A binder for this site has to pair with an exposed sheet whose greasy and aromatic side chains are interspersed with arginines and lysines. The chemical problem is to cover the nonpolar surface without stranding charges or backbone groups that water would otherwise satisfy.

The target is a GRAM domain-containing protein from Paenibacillus: MSWIAAQSYYKVERILTGTEMKAVKEPRQMLLYDGHLQTKRRSFPLDEVHDLSFRPMGEEGGILYVHTGHGVYAYTVPEDPAAFIEIFKQHTEAK

The starting design is a 93-residue minibinder: GKLIKIDRYKGYDIYKINEDRVFVEKDGILYDLNDGNKLVEIDDPLFRNKRVIPVSANELEKEYLKKRGIIPDEESTPSPTILAYILIDFLEQ

Computed backbone of the complex, before any changes:
């Protein structure tokens, strides 16, 4: 099965090892398929995704928001997801 | 590791020592993003004579999720760098 577009995001674990905190980044991907948006732990049918929006924080990355009928989901992204969001919008308009 | 200024945002300077430890500074106040670890002494002239205030990254994240109405599913969590911007937004409210 092939995806239409991909967007990297992270799960960041903050691990306490006595006197230190260490941030461990687990790389993950958000994949746009024909009928759904797939993350590592969640599948969003596209008819349930109302919008994708981005809040930049710094020069490159920020937070990508997935707006659904069930609520808002947040994904920490390493770069501006503008290309991914544009592909999503074009894909959902063509349907 | 050496202290690196990574950005200036809303009049605050954002620094990191490595990928794990981030600081926010304005007007002689240095906010240290940590989760109850003992503070590591900072041997850098830029940080001397600053008032250091520890900020819990975990509590900051909880307040952010609550304020924004975000579902706390833990599939994706902010990096320390992202938390620095979140902190500044809270300080400027």
């Amino acid at each position: 099965m092939s995806w239409i577009a991909a967007q990297s995001y992270y799960k960041v674990e903050r691990i306490l090892t006595g006197t230190e905190m260490k941030a461990v980044k687990e790389p993950r991907q958000m994949l746009l398929y024909d009928g759904h948006l797939q993350t590592k732990r969640r599948s969003f049918p596209l008819d349930e995704v109302h919008d994708l929006s981005f809040r930049p924080m710094g020069e490159e990355g920020g937070i990508l928001y997935v707006h659904t009928g069930h609520g808002v989901y947040a994904y920490t992204v390493p770069e501006d997801p503008a290309a991914f969001i544009e592909i999503f919008k074009q894909h959902t308009e063509a349907k | 590791g050496k202290l690196i200024k990574i950005d200036r945002y809303k009049g605050y300077d954002i620094y990191k020592i490595n990928e794990d430890r981030v600081f926010v500074e304005k007007d002689g106040i240095l906010y240290d993003l940590n989760d109850g670890n003992k503070l590591v002494e900072i041997d850098d002239p830029l940080f001397r004579n600053k008032r250091v205030i520890p900020v819990s990254a975990n509590e900051l994240e909880k307040e952010y999720l609550k304020k924004r109405g975000i579902i706390p599913d833990e599939e994706s969590t902010p990096s320390p760098t992202i938390l620095a911007y979140i902190l500044i937004d809270f300080l400027e409210q």

Every structure here, and every gain, loss or tie, is estimated by computation rather than measured. Each candidate mutates the current lead, the best binder so far.

## G69D

Q: Binder loop residue Gly69 only grazes target Val72. What does G69D do?

A: Predicted affinity is essentially unchanged. Asp69 forms a backbone hydrogen bond with target Val72, while binder Asp35 loses contact with target Met21. These may offset each other, and the starting design stays.

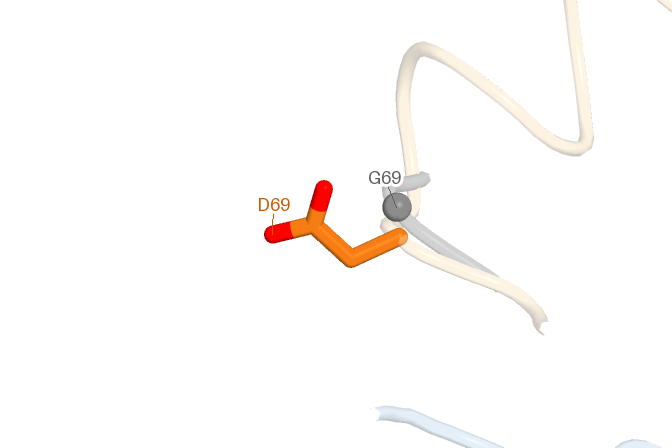
G69D, old side chain gray and new orange; target residues appear blue in close-ups, but none is near enough here. Here and below, any dashes link polar atoms that lie close in one sampled model; some don't hold up in repeat predictions, and the text doesn't count them.

## K38N, S79W and Y85L

Q: Binder Lys38 has no lasting contact, Ser79 brushes target Val12, Lys25 and Thr76, and Tyr85 rests on target Met57 and Gly58. What follows from K38N, S79W and Y85L together?

A: Predicted affinity is much lower. Asn38 reaches target Thr19, and Trp79 spreads across target Val12, Ala23, Val24 and Lys25, but Leu85 keeps only Met57. Crowding by tryptophan or the loss of tyrosine's broad ring could be responsible; the combination hides which.

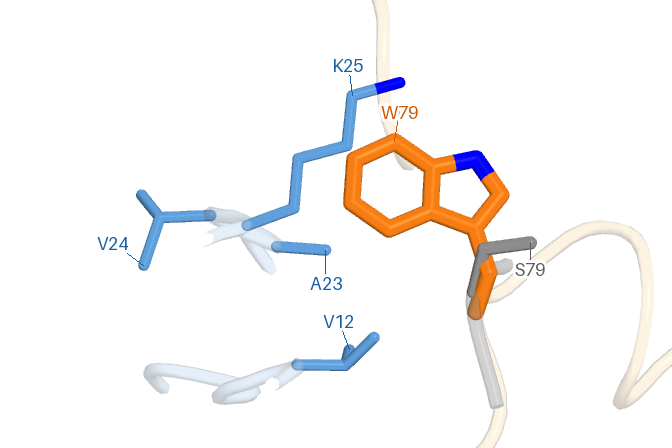
S79W with target Val12, Ala23, Val24 and Lys25.

## A57L

Q: Ala57, in the binder's first helix, lies against target Arg14. How does A57L fare?

A: It is predicted to stabilize the complex and becomes the current lead. Leucine keeps the same partner and probably covers more of the arginine's hydrocarbon stem. Some contacts rearrange elsewhere, with binder Glu74 gaining a salt bridge to target Arg41.

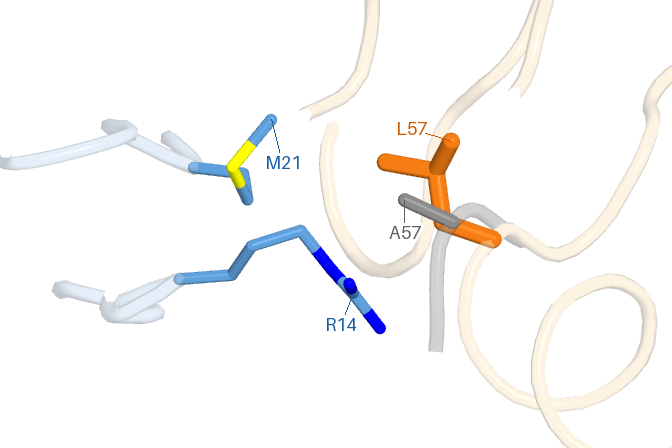
A57L with target Arg14 and Met21.

## I71Y

Q: Binder loop residue Ile71 touches target His70, Gly71 and Tyr73, and pairs its backbone with target Val72. What about I71Y?

A: Predicted affinity is lower. The tyrosine retains the backbone bond and the Tyr73 contact, but trades His70 and Gly71 for target Arg42. A compact, branched side chain seems to fit this spot better than a long ring.

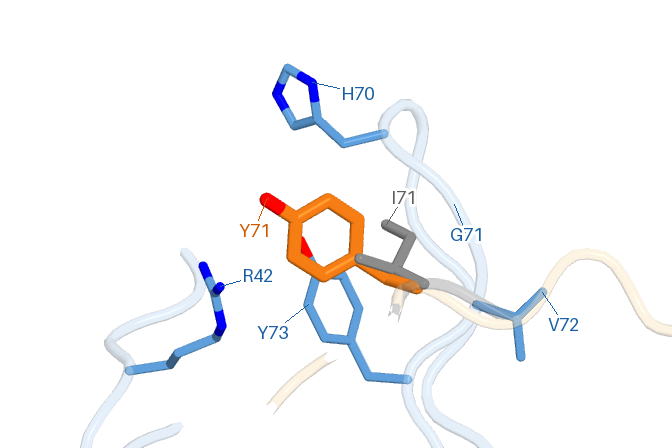
I71Y with target Arg42, His70, Gly71, Val72 and Tyr73.

## D20S

Q: Asp20, in a binder loop, sits against target Ala23. Does D20S matter?

A: Predicted affinity holds about level. Serine contacts target Met21, Lys22 and Ala23 and hydrogen-bonds to the Ala23 backbone. That may simply compensate for removing a negative charge near a lysine. The current lead keeps its aspartate.

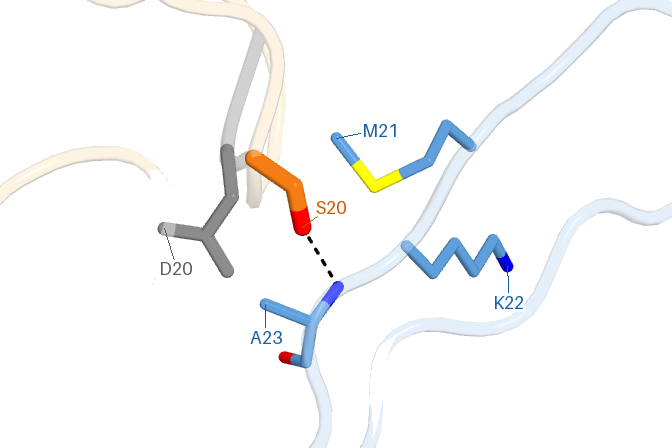
D20S with target Met21, Lys22 and Ala23.

## T77L

Q: Binder loop residue Thr77 nestles against target Val12. What happens with T77L?

A: The mutation is predicted to destabilize the complex. Leucine merely skims target Val12 and Thr76. Threonine branches right beside the backbone, which may suit this close approach better than leucine's longer reach.

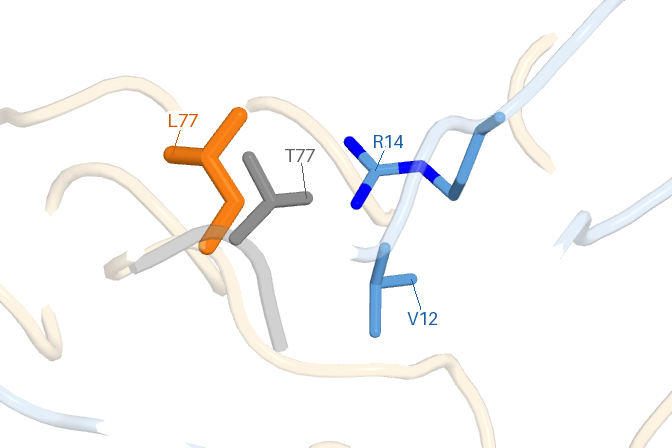
T77L with target Val12 and Arg14.

## E74Y

Q: Binder Glu74, in the same loop, lies along target Lys11 and Arg41 and forms a salt bridge with the latter. What is the effect of E74Y?

A: Predicted affinity is lower. The ring still meets Arg41, but the salt bridge and the Lys11 contact disappear. A neutral aromatic is probably a poor substitute for an acid in such positive surroundings.

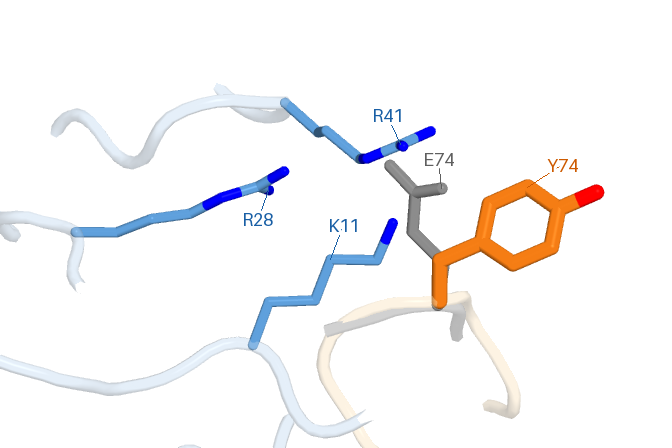
E74Y with target Lys11, Arg28 and Arg41.

## I71D

Q: Binder Ile71 still contacts target His70, Gly71 and Tyr73, with a backbone bond to Val72. How does I71D compare?

A: It is predicted to destabilize the complex severely. Asp71 gives up those contacts for a salt bridge with target Arg42, binder Asp73 loses its own bridge to that arginine, and the binder settles differently. Both replacements suggest that isoleucine's shape and greasiness matter more than reaching Arg42.

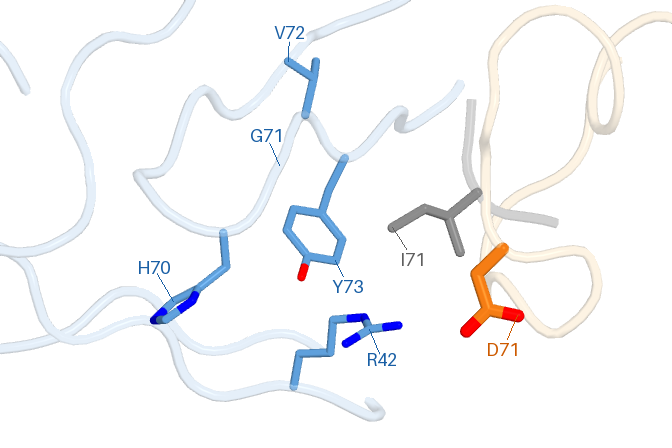
I71D with target Arg42, His70, Gly71, Val72 and Tyr73.

## L57E, E61Y and D73N

Q: Binder Leu57 leans on target Arg14, Glu61 pairs with that arginine's charge, and Asp73 pairs with target Arg42. What do L57E, E61Y and D73N do together?

A: Predicted affinity is far lower. Glu57 and Tyr61 find no stable partners, Asn73 bonds to the backbone of target Ala74, and the binder moves. Binder Asn58 also lets go of Arg14. Dismantling the contacts around that arginine is a plausible cause, though no single mutation can be blamed.

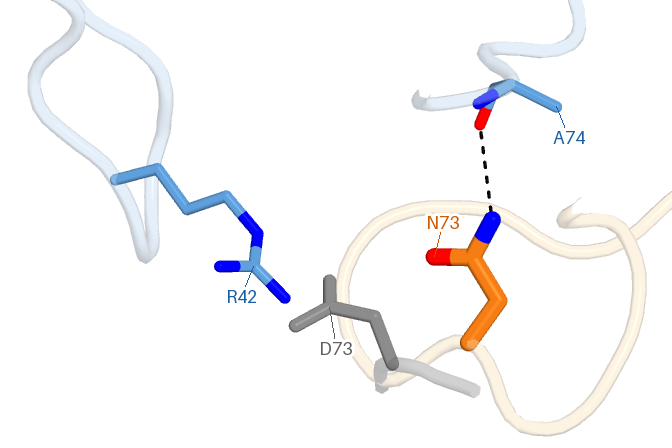
D73N with target Arg42 and Ala74.

## E19F, D73S and L83I

Q: Binder Glu19 has no regular partner, Asp73 bridges to target Arg42, and Leu83 just reaches target Arg14. Where do E19F, D73S and L83I leave things?

A: Predicted affinity is about the same, so none is kept. Phe19 settles against target Glu20 and Lys22, Ser73 loses the salt bridge, and Ile83 remains marginal. Gains around the phenylalanine may balance losses around the serine.

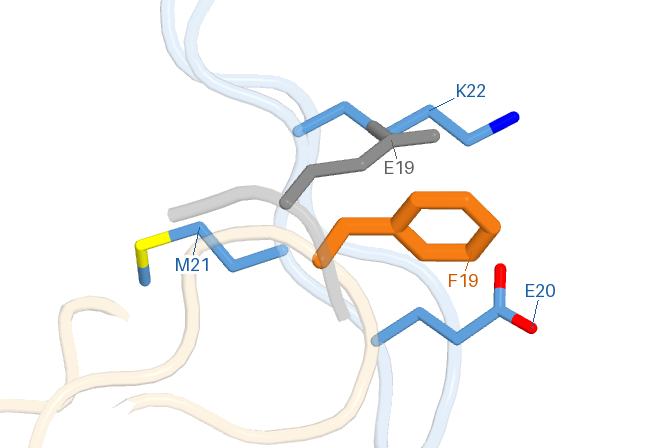
E19F with target Glu20, Met21 and Lys22.

## D20S, P78L and S79T

Q: In the binder's loops, Asp20 touches target Ala23, Pro78 bonds through its backbone to target Arg14, and Ser79 touches target Val12. What comes of D20S, P78L and S79T?

A: Predicted affinity is higher, and all three join A57L in the current lead. Ser20 contacts target Met21 and Lys22 and bonds to the Ala23 backbone. Leu78 keeps the Arg14 bond while reaching target Ile63, and Thr79 stays on Val12. Since D20S alone is neutral, extra nonpolar surface at 78 or 79 may explain the gain, but neither is tested separately.

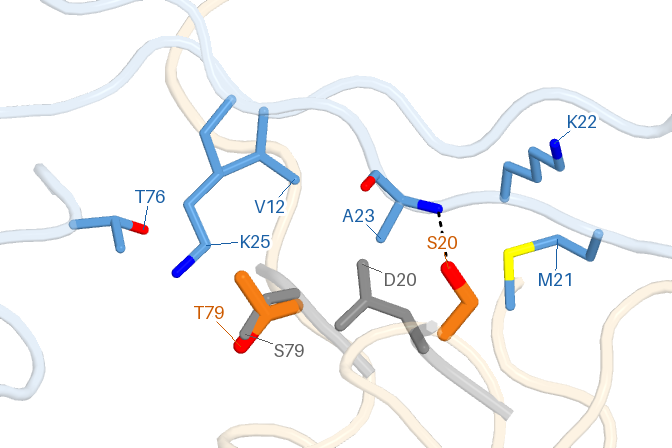
D20S and S79T with target Val12, Met21, Lys22, Ala23, Lys25 and Thr76.

## K38N

Q: Binder loop residue Lys38 now rests against target Thr19. What does K38N do alone?

A: There is no appreciable change in predicted affinity, and the lysine stays. Asparagine makes no persistent contact, suggesting that touching Thr19 contributes little.

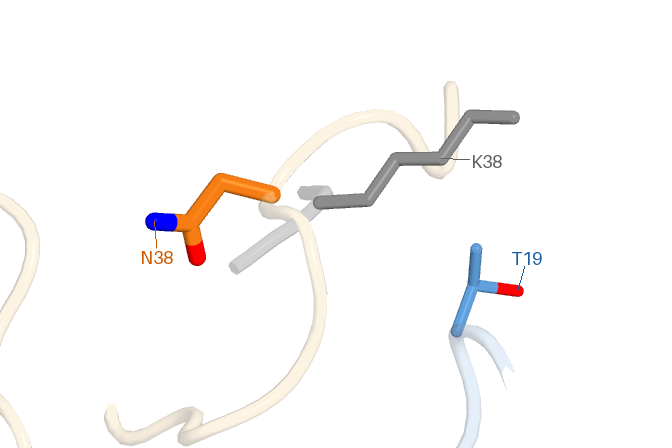
K38N with target Thr19.

## E75Y

Q: Binder loop residue Glu75 lies against target Tyr9, Arg41 and Tyr75, with a hydrogen bond to Tyr9 and a salt bridge to target Arg28. How does E75Y turn out?

A: Predicted affinity is much lower. The new tyrosine only brushes target Lys11 and Val12, and neighboring binder Glu74 loses its salt bridge to Lys11. Glutamate probably suits this pocket because it can both accept hydrogen bonds and counter positive charge.

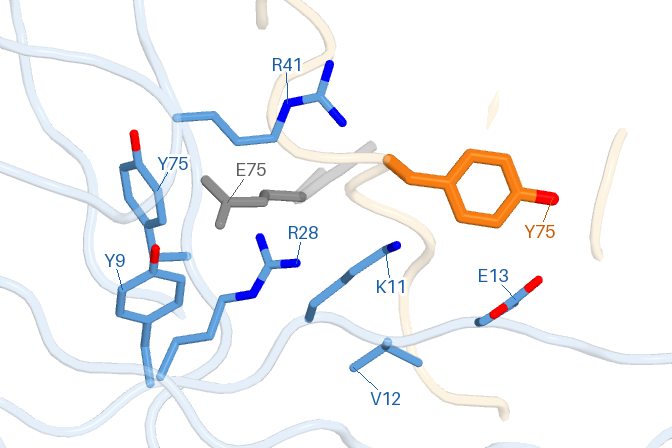
E75Y with target Tyr9, Lys11, Arg28, Arg41 and Tyr75.

## R68H

Q: Arg68, in the binder's first helix, touches and hydrogen-bonds to target Tyr65, close to the like charge of target Arg55. What does R68H change?

A: Predicted affinity hardly moves, and the arginine remains. Histidine makes only glancing contact with target Val72. Relief from repulsion may cancel the lost Tyr65 interactions.

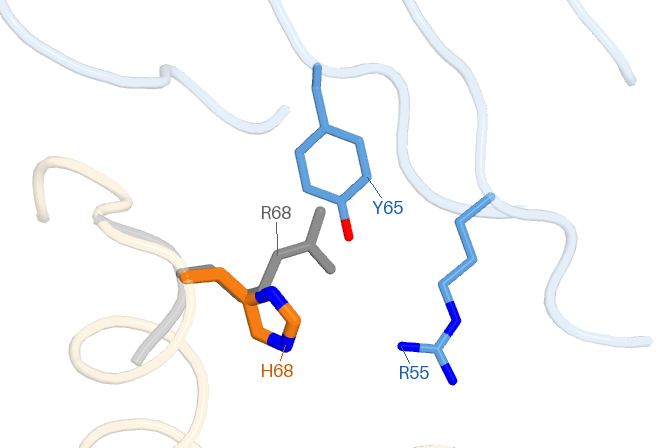
R68H with target Arg55 and Tyr65.

## N58G, S76P and L78E

Q: Binder Asn58 hydrogen-bonds to target Arg14, Ser76 grazes target Ala74, and Leu78 contacts target Arg14 and Ile63. What happens with N58G, S76P and L78E?

A: The set is predicted to destabilize the complex greatly. No reliable binding arrangement emerges, so contacts cannot explain the result. In general, glycine loosens helices, proline restricts loops, and glutamate is costly to bury against nonpolar surface; any could contribute.

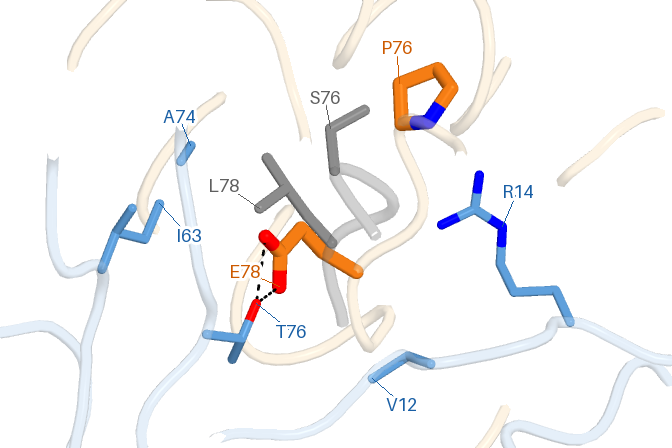
L78E and S76P with target Val12, Arg14, Ile63, Ala74 and Thr76.

## G36S, K38N and T81E

Q: Binder Gly36 skims target Leu16, Lys38 touches target Thr19, and Thr81 has no consistent partner. Do G36S, K38N and T81E make a difference?

A: The predicted effect is neutral, so the current lead stands. Ser36 sits against Leu16, Asn38 is only loosely near Thr19, and Glu81 stays unengaged. These positions appear peripheral.

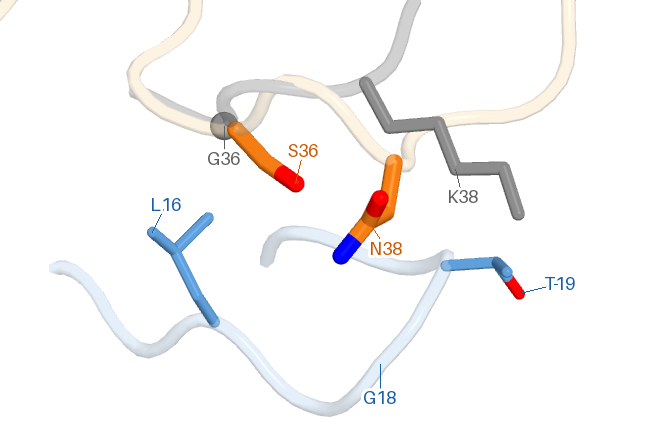
K38N and G36S with target Leu16, Gly18 and Thr19.

## Y9V, N34S and K38N

Q: On the binder's strands, Tyr9 just reaches target Arg55 and Asn34 makes no lasting contact, while loop residue Lys38 touches target Thr19. What about Y9V, N34S and K38N?

A: Predicted affinity stays level, and none is adopted. Val9 and Ser34 have no steady partners, and Asn38 grazes Thr19. Little of the interface seems to depend on these side chains.

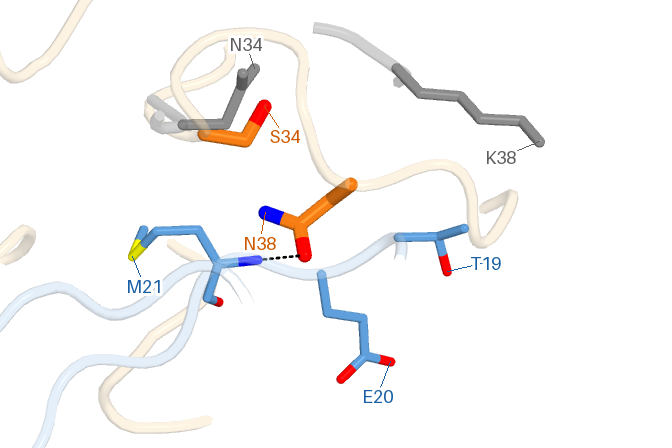
K38N and N34S, with the old binder overlaid on the new pose, beside target Thr19, Glu20 and Met21.

## The final design

The best design overall carries D20S, A57L, P78L and S79T, with a confidently modelled interface and higher predicted affinity than the start: GKLIKIDRYKGYDIYKINESRVFVEKDGILYDLNDGNKLVEIDDPLFRNKRVIPVSLNELEKEYLKKRGIIPDEESTLTPTILAYILIDFLEQ

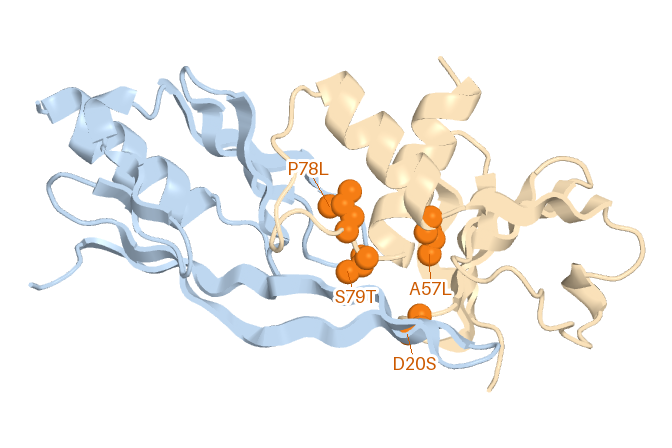
The final complex, target pale blue and binder pale orange, with side chains that differ from the start as orange spheres.

The predictions favor surrounding target Arg14 with both nonpolar and polar partners: binder Leu57 against it, Asp35 and Glu61 for its charge, and Asn58 for a hydrogen bond. They also favor acids at binder positions 74 and 75, facing target Lys11, Arg28 and Arg41.

Along the target's sheet, the preferred binder side chains are modest in size: Ile71 beside target Tyr73, with its backbone paired to Val72, and Thr77 against target Val12. Binder Leu78 and Thr79 are favored as part of a set with Ser20. Binder Ile82, Tyr85 and Ile86 cover target Met57, though none is tested alone, while position 38 appears forgiving.

The models argue against tyrosine at binder positions 71, 74 or 75, leucine at 77, and giving up the snug fit of Ile71 for a salt bridge.